# An antibody Fv against a helical face of a globin

The surface this antibody covers on a betaproteobacterial globin is mostly helical. It runs from a pair of loop glycines, past a nonpolar patch of proline and methionine, into a stretch where charged and aliphatic side chains mingle.

Globin: MRFNTMMVIPLFCLGCMMQPKPEASLYQRIGGLPMLTRISNQTLDIVSKDPKTSRSFEGVKMKTLKESLTNFLCVKTGGDCVYEGETMHKSHADLHITTAEFELMVDVLRERLDVNGVGTREKNELLKILAPMKRDIVTD

Starting Fv: VH: EVQLVESGGGLVKPGGSLKLSCAASGFTFSDYFMSWVRQTPEKRLEWVAMINQVGSKTYYPDSVKGRFTISRDNAKNTLYLQMSSLRSEDTAMYYCARNLDIYEFAYWGQGTLVTVSS VL: DIQMTQSPASQSASLGESVTITCLASQTIYSDLAWYQQKPGKSPQLLIYAADDLADGVPSRFSGSGSGTKFSFKISSLQAEDFVSYYCQQYFNLPLTFGGGTKLEIK

The predicted pose of the binder on its target:
């Protein structure tokens, strides 16, 4: 009986080989570039036209901003993209974005993630990644 | 070239079940959301299911939710639609579609006909 | 759900004329609207996305305009192959929804 333990020992090694596969990245779990593009475009379409937040978007080339936000989110979630934009502090320095404006924009992003069926875990992970940027964007 | 080829359509009685398949080629299948879209005899287009790249999220309109199940096998480059509790209003041409990407064309197969008739 | 009301349901016209097709959304969809062409016996083909952007390879006689709730699709200088069916589709919210279609017929 104990010499058949050699077969059990290989099973222990096989058990080690049956480790859980690496979890998919946040980028993959959200739905990759197609979903990030959709979320970015919808969020920016809404906030740029809402009187409560639209002032920061006056004179902005929206197509360029949409591409830049998409690439930014792609990089931050672990995607294979290149972000060539300025730092959050430098790109927002002259806008004087208030805490209230920032929170409204985050509320729209959250709502768009929900409506597009991004899971609660993935939504919360994304928002956690973005949370430190508030101090680089808000100047009130 | 992108190709989507549907199969598995046919005649089925109300309350019956049917499984559609869609063979994909000419692109990296696992990079894309995939959908089923149907066209009724009255020529109305209706989206009926969508699935993300890895198959972890599925999406349905209320008209088919609970009756239809979209799935994919990325190793076989194949999309599926399991239909159950079929009704006469489910009679349609069913198209496999690679989802609209804001940056790309949507691609459609040629369709497979499902007829639900008593 | 966002309803798309497409008009007219059918339209007759002659070669070389221009036609305009309209879609109304039941709520704002901003610019998240696509237009499709469907030839008899074939699947739909994307012509326009983002309300006014032509898909690759689509002739310039096709154009789209509008934002918010009202959208227009125009064909200038109608060609014989244009007398087929056209559909709008919103992609702002799930469920994705289509207009009822417009069949364009030669006089």

Numbering is sequential along each chain. Antibody residues carry a VH or VL label, and all others belong to the globin. Every structure and outcome here is computed, and none has been confirmed by experiment. Each mutant is made from, and compared with, the best design so far, called the template.

## 1. VH Q53Y + VH K57H

In CDR-H2, VH Gln53 rests against Gly31 and hydrogen-bonds to its backbone, while VH Lys57 only grazes Gly117. The pair of swaps is disfavored by the calculation, and no reliable pose emerges. Losing the glutamine's hydrogen bond is a plausible cost, though the two effects cannot be separated.

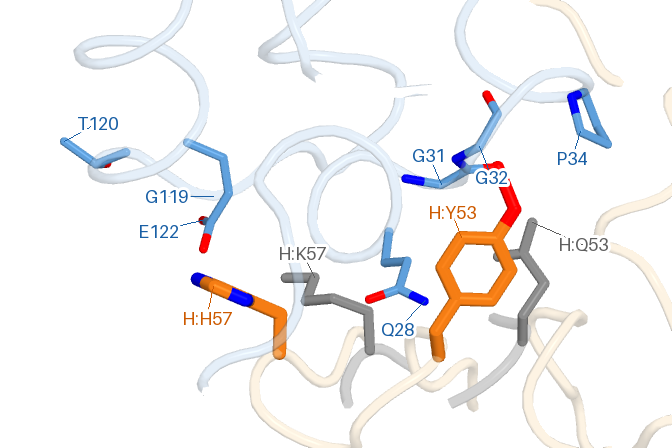
VH Q53Y + VH K57H near Gly31, Gly32 and Gly119, with old side chains gray, new ones orange and globin residues blue. Throughout, dashed lines are the polar contacts of just the one model drawn; the description keeps to bonds found in a majority of the models.

## 2. VH K57N + VL N93A

VH Lys57 lies at the rim by Gly117, whereas VL Asn93, in CDR-L3, hydrogen-bonds to Arg112 and touches Val115. This mutant is inferior by the score. Its geometry is uncertain, but alanine cannot make a side-chain hydrogen bond, which may account for part of the loss.

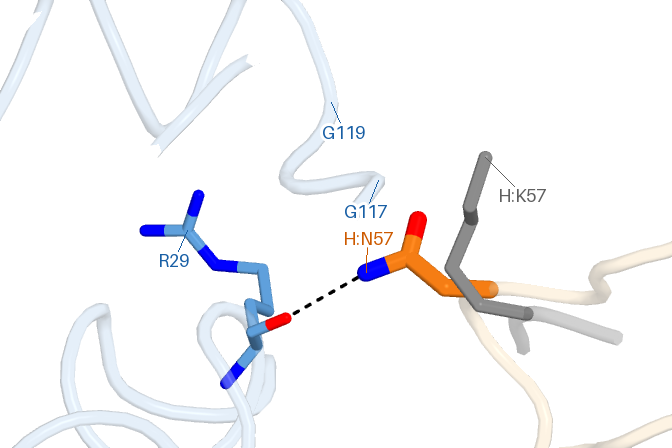
VH K57N with Arg29, Gly117 and Gly119 of the globin.

## 3. VL F92P + VL L96E

VL Phe92 nestles against Gln42, Ile46 and Arg112, and its backbone hydrogen-bonds to Gln42 and Arg112. VL Leu96 just reaches Arg38. Together the swaps are predicted to impair binding severely, leaving no trustworthy model of the complex. Proline removes the aromatic ring and may distort CDR-L3, while glutamate may bring charge into a sheltered spot.

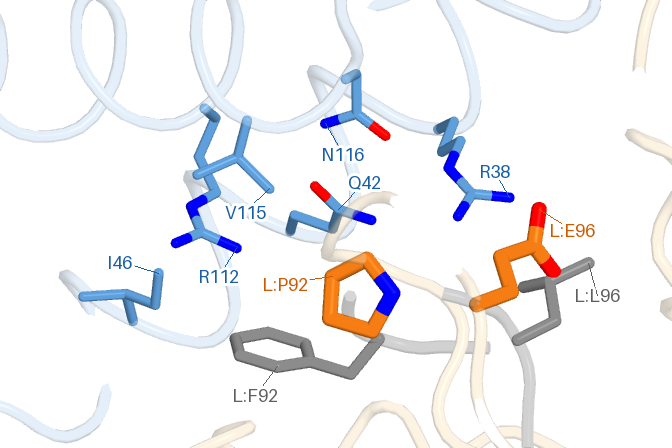
VL F92P + VL L96E beside Arg38, Gln42, Ile46 and Arg112.

## 4. VH Q53F + VL Y30V

VH Gln53 holds the Gly31 backbone, and VL Tyr30, in CDR-L1, lies across Asp45, Ile46 and Lys49. The calculation strongly disfavors the combination and cannot place it with confidence. Two separate parts of the interface change at once, so either could be responsible.

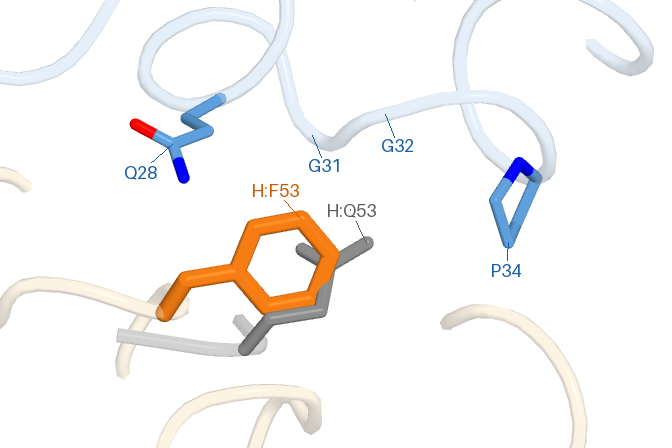
VH Q53F near Gln28, Gly31, Gly32 and Pro34.

## 5. VL N93L

Here VL Asn93, the partner of Arg112 and neighbor of Val115, changes alone. Leucine is predicted to impair binding. Its contacts are unresolved, but since it roughly matches asparagine in shape and lacks the amide, the polar link to Arg112 probably matters.

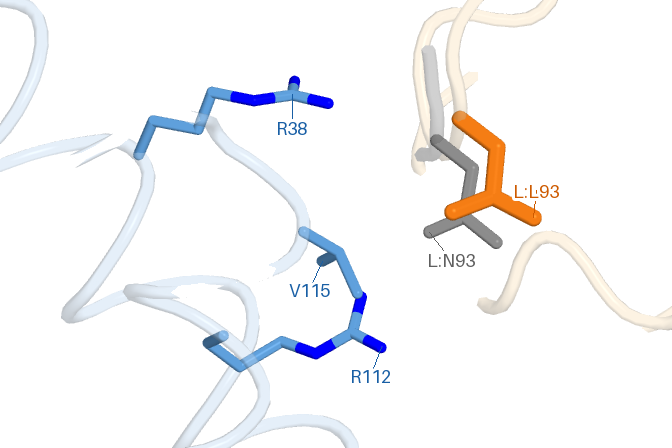
VL N93L with Arg38, Arg112 and Val115.

## 6. VL Y30V

This swap by itself replaces the ring covering Asp45, Ile46 and Lys49 with a short, branched side chain. The mutant is far inferior by the score and has no dependable pose. Valine is probably too short to span that surface, and this swap could suffice to explain mutant 4.

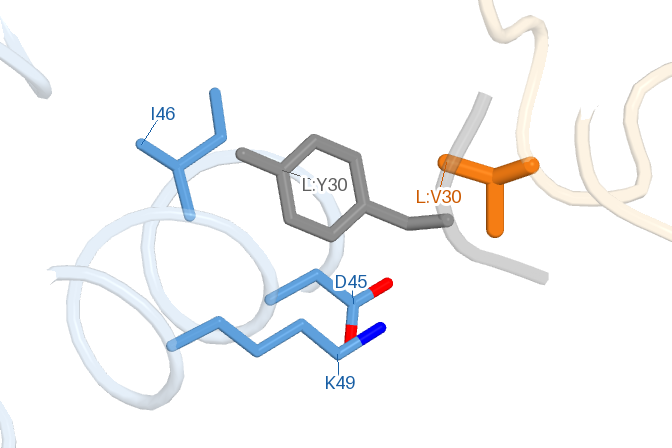
VL Y30V opposite Asp45, Ile46 and Lys49.

## 7. VL F92E

Glutamate replaces VL Phe92 among Gln42, Ile46 and Arg112. The swap is heavily disfavored by the calculation. One might expect a salt bridge to Arg112, but there is no credible structure to support it. The site seems to need a broad nonpolar face against Ile46 and the arginine's aliphatic stem.

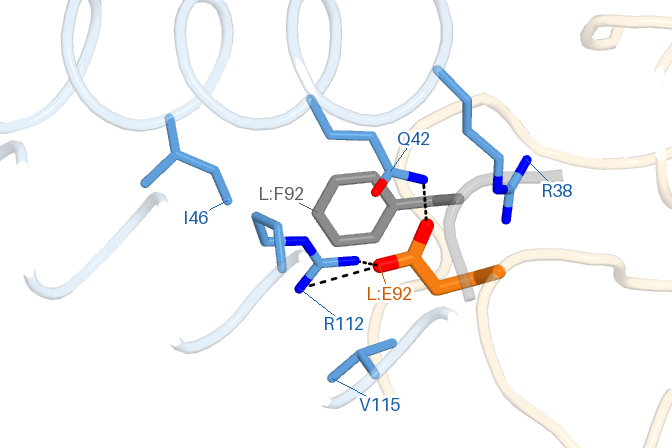
VL F92E among Gln42, Ile46 and Arg112.

## 8. VL Y30I

Isoleucine now takes the place of VL Tyr30 over Asp45, Ile46 and Lys49. It is predicted to impair binding, though less than valine, and the starting Fv remains the template. The pose is again uncertain, but the extra carbon may recover a little of the ring's coverage.

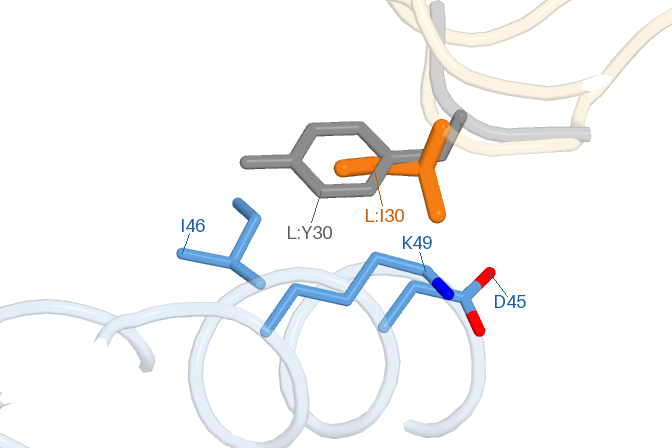
VL Y30I alongside Asp45, Ile46 and Lys49.

## 9. VH I102V

VH Ile102, in CDR-H3, leans on Thr37 and Arg38. Trimming it by one carbon is favored by the calculation, and this mutant becomes the template. VH Val102 keeps Arg38 but trades Thr37 for Pro34 and Met35. The smaller side chain apparently lets the loop settle onto the nonpolar patch.

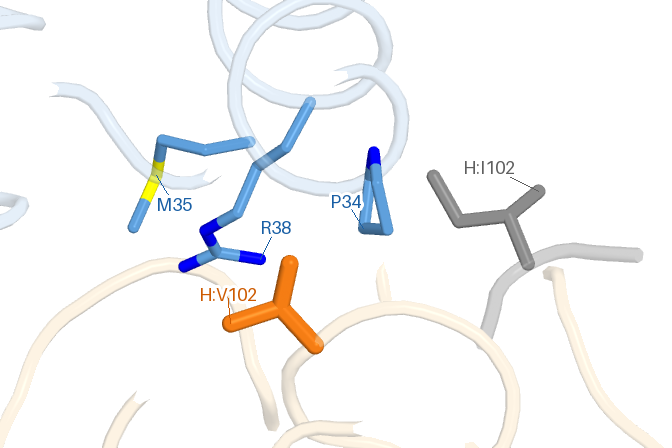
VH I102V with Pro34, Met35 and Arg38, the old antibody superimposed on the new pose.

## 10. VH K57S + VL Y30V

In the new template, VH Lys57 skims Gly117 and Gly119, and VL Tyr30 still covers Asp45, Ile46 and Lys49. By the score, the double mutant is far inferior. No reliable contacts can be read, but the result echoes VL Y30V alone and says little about the serine.

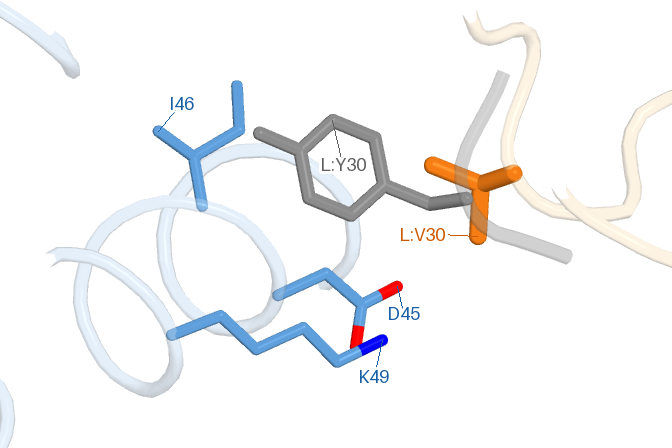
VL Y30V facing the globin's Asp45, Ile46 and Lys49.

## 11. VL F92E + VL N93W

VL Phe92 retains its packing and now makes backbone hydrogen bonds to Arg38, Gln42 and Arg112, while VL Asn93 also bonds to Arg112. Replacing both is predicted to impair binding greatly, and the complex is poorly defined. The glutamate is costly alone in mutant 7, so the tryptophan's share is unknown.

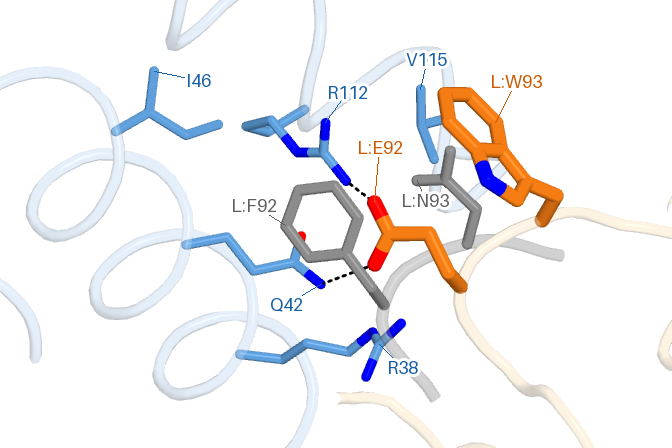
VL F92E + VL N93W near Arg38, Gln42, Ile46 and Arg112.

## 12. VH Q53W

VH Gln53, still bonded to the Gly31 backbone, is the only residue changed. Tryptophan is strongly disfavored by the calculation, with no convincing placement. A slender amide probably suits this exposed backbone better than a bulky ring, consistent with mutants 1 and 4.

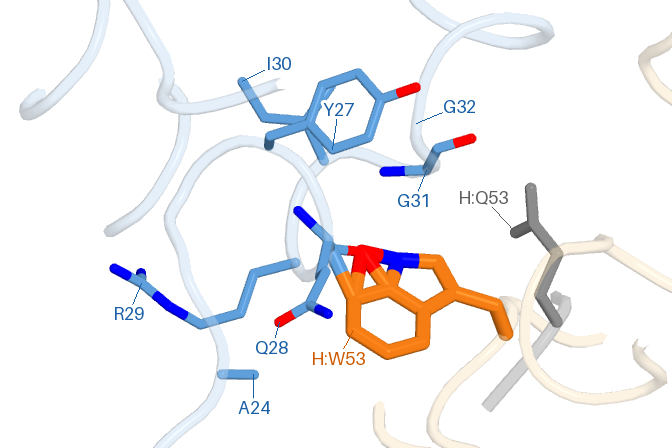
VH Q53W beside Tyr27, Gln28, Gly31 and Gly32.

## 13. VH D101I + VL L94F

Both old residues make only glancing contact, VH Asp101 with Pro34 and VL Leu94 with Val115. The mutant is superior by the score, and both swaps enter the template. VH Ile101 now sits against Pro34, VL Phe94 still only brushes Val115, and the VL Phe92 backbone loses its bond to Arg112. Added nonpolar contact may outweigh that loss, but neither swap can be credited alone.

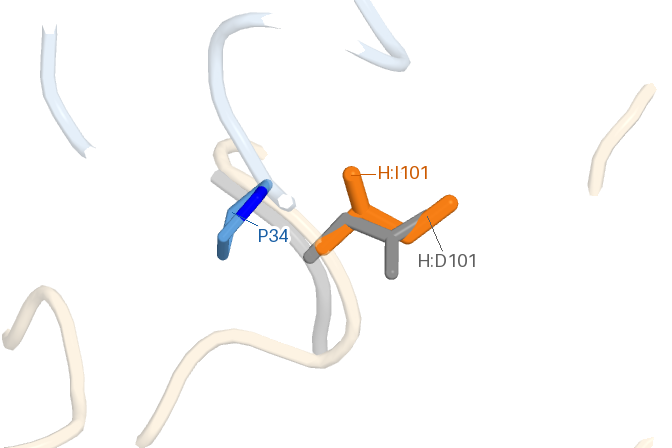
VH D101I next to Pro34.

## 14. VH Y103G

VH Tyr103 lies against Arg38 and hydrogen-bonds to both Arg38 and Asn116. Removing its side chain is predicted to improve binding greatly, and the swap is carried forward. VH Gly103 hardly reaches Arg38, but VL Phe94 now rests against that arginine, while VH Phe33 loses contact with Gly31. The tyrosine may have crowded the site despite its hydrogen bonds, or glycine may let CDR-H3 relax.

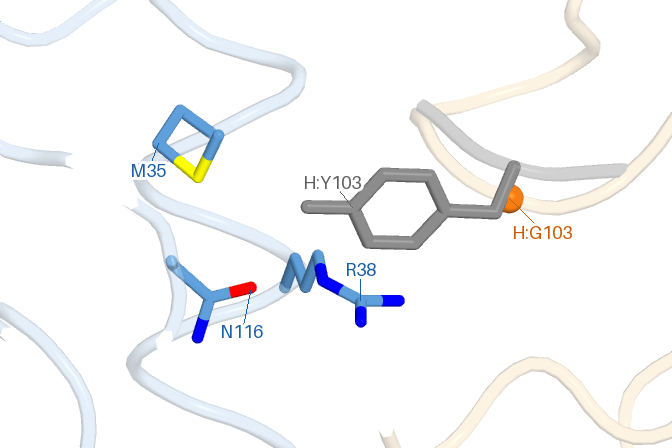
VH Y103G with Met35, Arg38 and Asn116.

## 15. VH I101D

VH Ile101, now touching Pro34 and Thr37, reverts to aspartate. The two are about equal by the score, so the template keeps isoleucine. Aspartate touches the same residues, and VH Phe33 regains Gly31. This tolerance hints that VL L94F matters in mutant 13, although the surrounding loop has since changed.

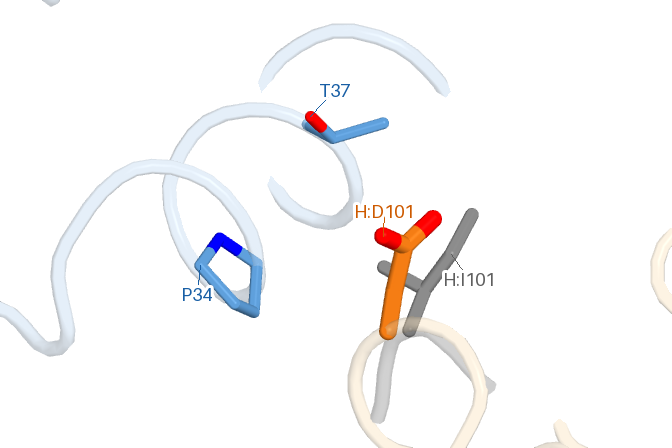
VH I101D beside Pro34 and Thr37.

## 16. VH Y59W + VL F94E

VH Tyr59 hydrogen-bonds to the Asn116 backbone, and VL Phe94 lies against Arg38. The calculation disfavors this pair, and the template stands. VH Trp59 contacts Met35 and VL Glu94 forms a salt bridge with Arg38, but the Asn116 bond disappears, as does one between VL Asp32 and Gln42. The new contacts apparently fail to repay those losses and the cost of desolvating a charge.

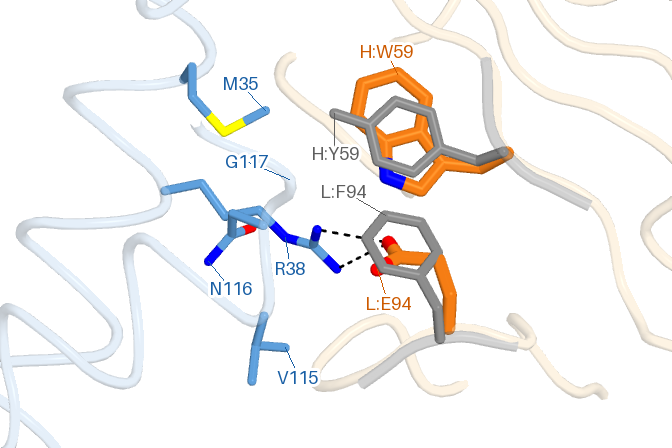
VH Y59W + VL F94E around Met35, Arg38 and Asn116.

## What this surface wants from a binder

The best design is mutant 14, which carries VH D101I + VH I102V + VH Y103G + VL L94F. It is far superior to the start by the score, and its interface is modelled with confidence.

Final Fv: VH: EVQLVESGGGLVKPGGSLKLSCAASGFTFSDYFMSWVRQTPEKRLEWVAMINQVGSKTYYPDSVKGRFTISRDNAKNTLYLQMSSLRSEDTAMYYCARNLIVGEFAYWGQGTLVTVSS VL: DIQMTQSPASQSASLGESVTITCLASQTIYSDLAWYQQKPGKSPQLLIYAADDLADGVPSRFSGSGSGTKFSFKISSLQAEDFVSYYCQQYFNFPLTFGGGTKLEIK

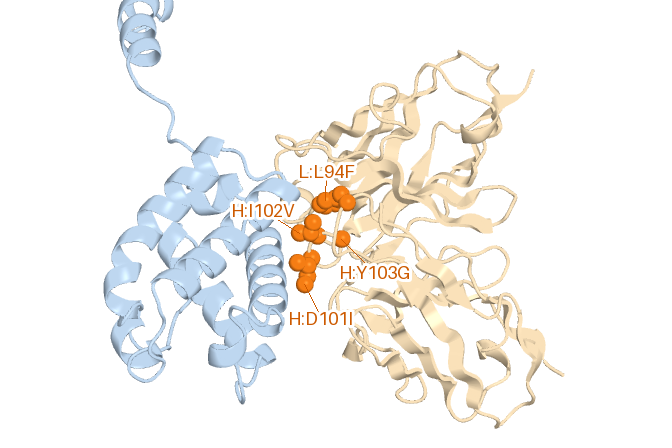
The whole final complex, with the globin pale blue, the Fv pale orange and side chains that differ from the start as orange spheres.

In VL, the predictions favor aromatic rings on the helical face: VL Tyr30 over Asp45, Ile46 and Lys49, and VL Phe92 among Gln42, Ile46 and Arg112. They also favor an amide at VL position 93 to pair with Arg112. In the final model, Arg38 is held by the backbones of VL Tyr91 and VL Phe92 and flanked by VL Phe94. VL Asp53 forms a salt bridge with Lys63, though no mutant tests it.

In VH, the predictions favor a compact CDR-H3, with VH Val102 on Pro34, Met35 and Arg38, and VH Gly103 leaving room beside the arginine. VH position 101 accepts either isoleucine or aspartate. VH Gln53 and VH Tyr59 supply hydrogen bonds to the globin's backbone, although the tyrosine is never tested alone.

The calculations argue against bulky rings at VH position 53, branched aliphatic residues at VL position 30, glutamate at VL position 92 and nonpolar residues at VL position 93. Every mutant that places a new glutamate near Arg38 or Arg112 is disfavored, so these arginines are predicted to be better served by snug packing and neutral hydrogen-bond partners.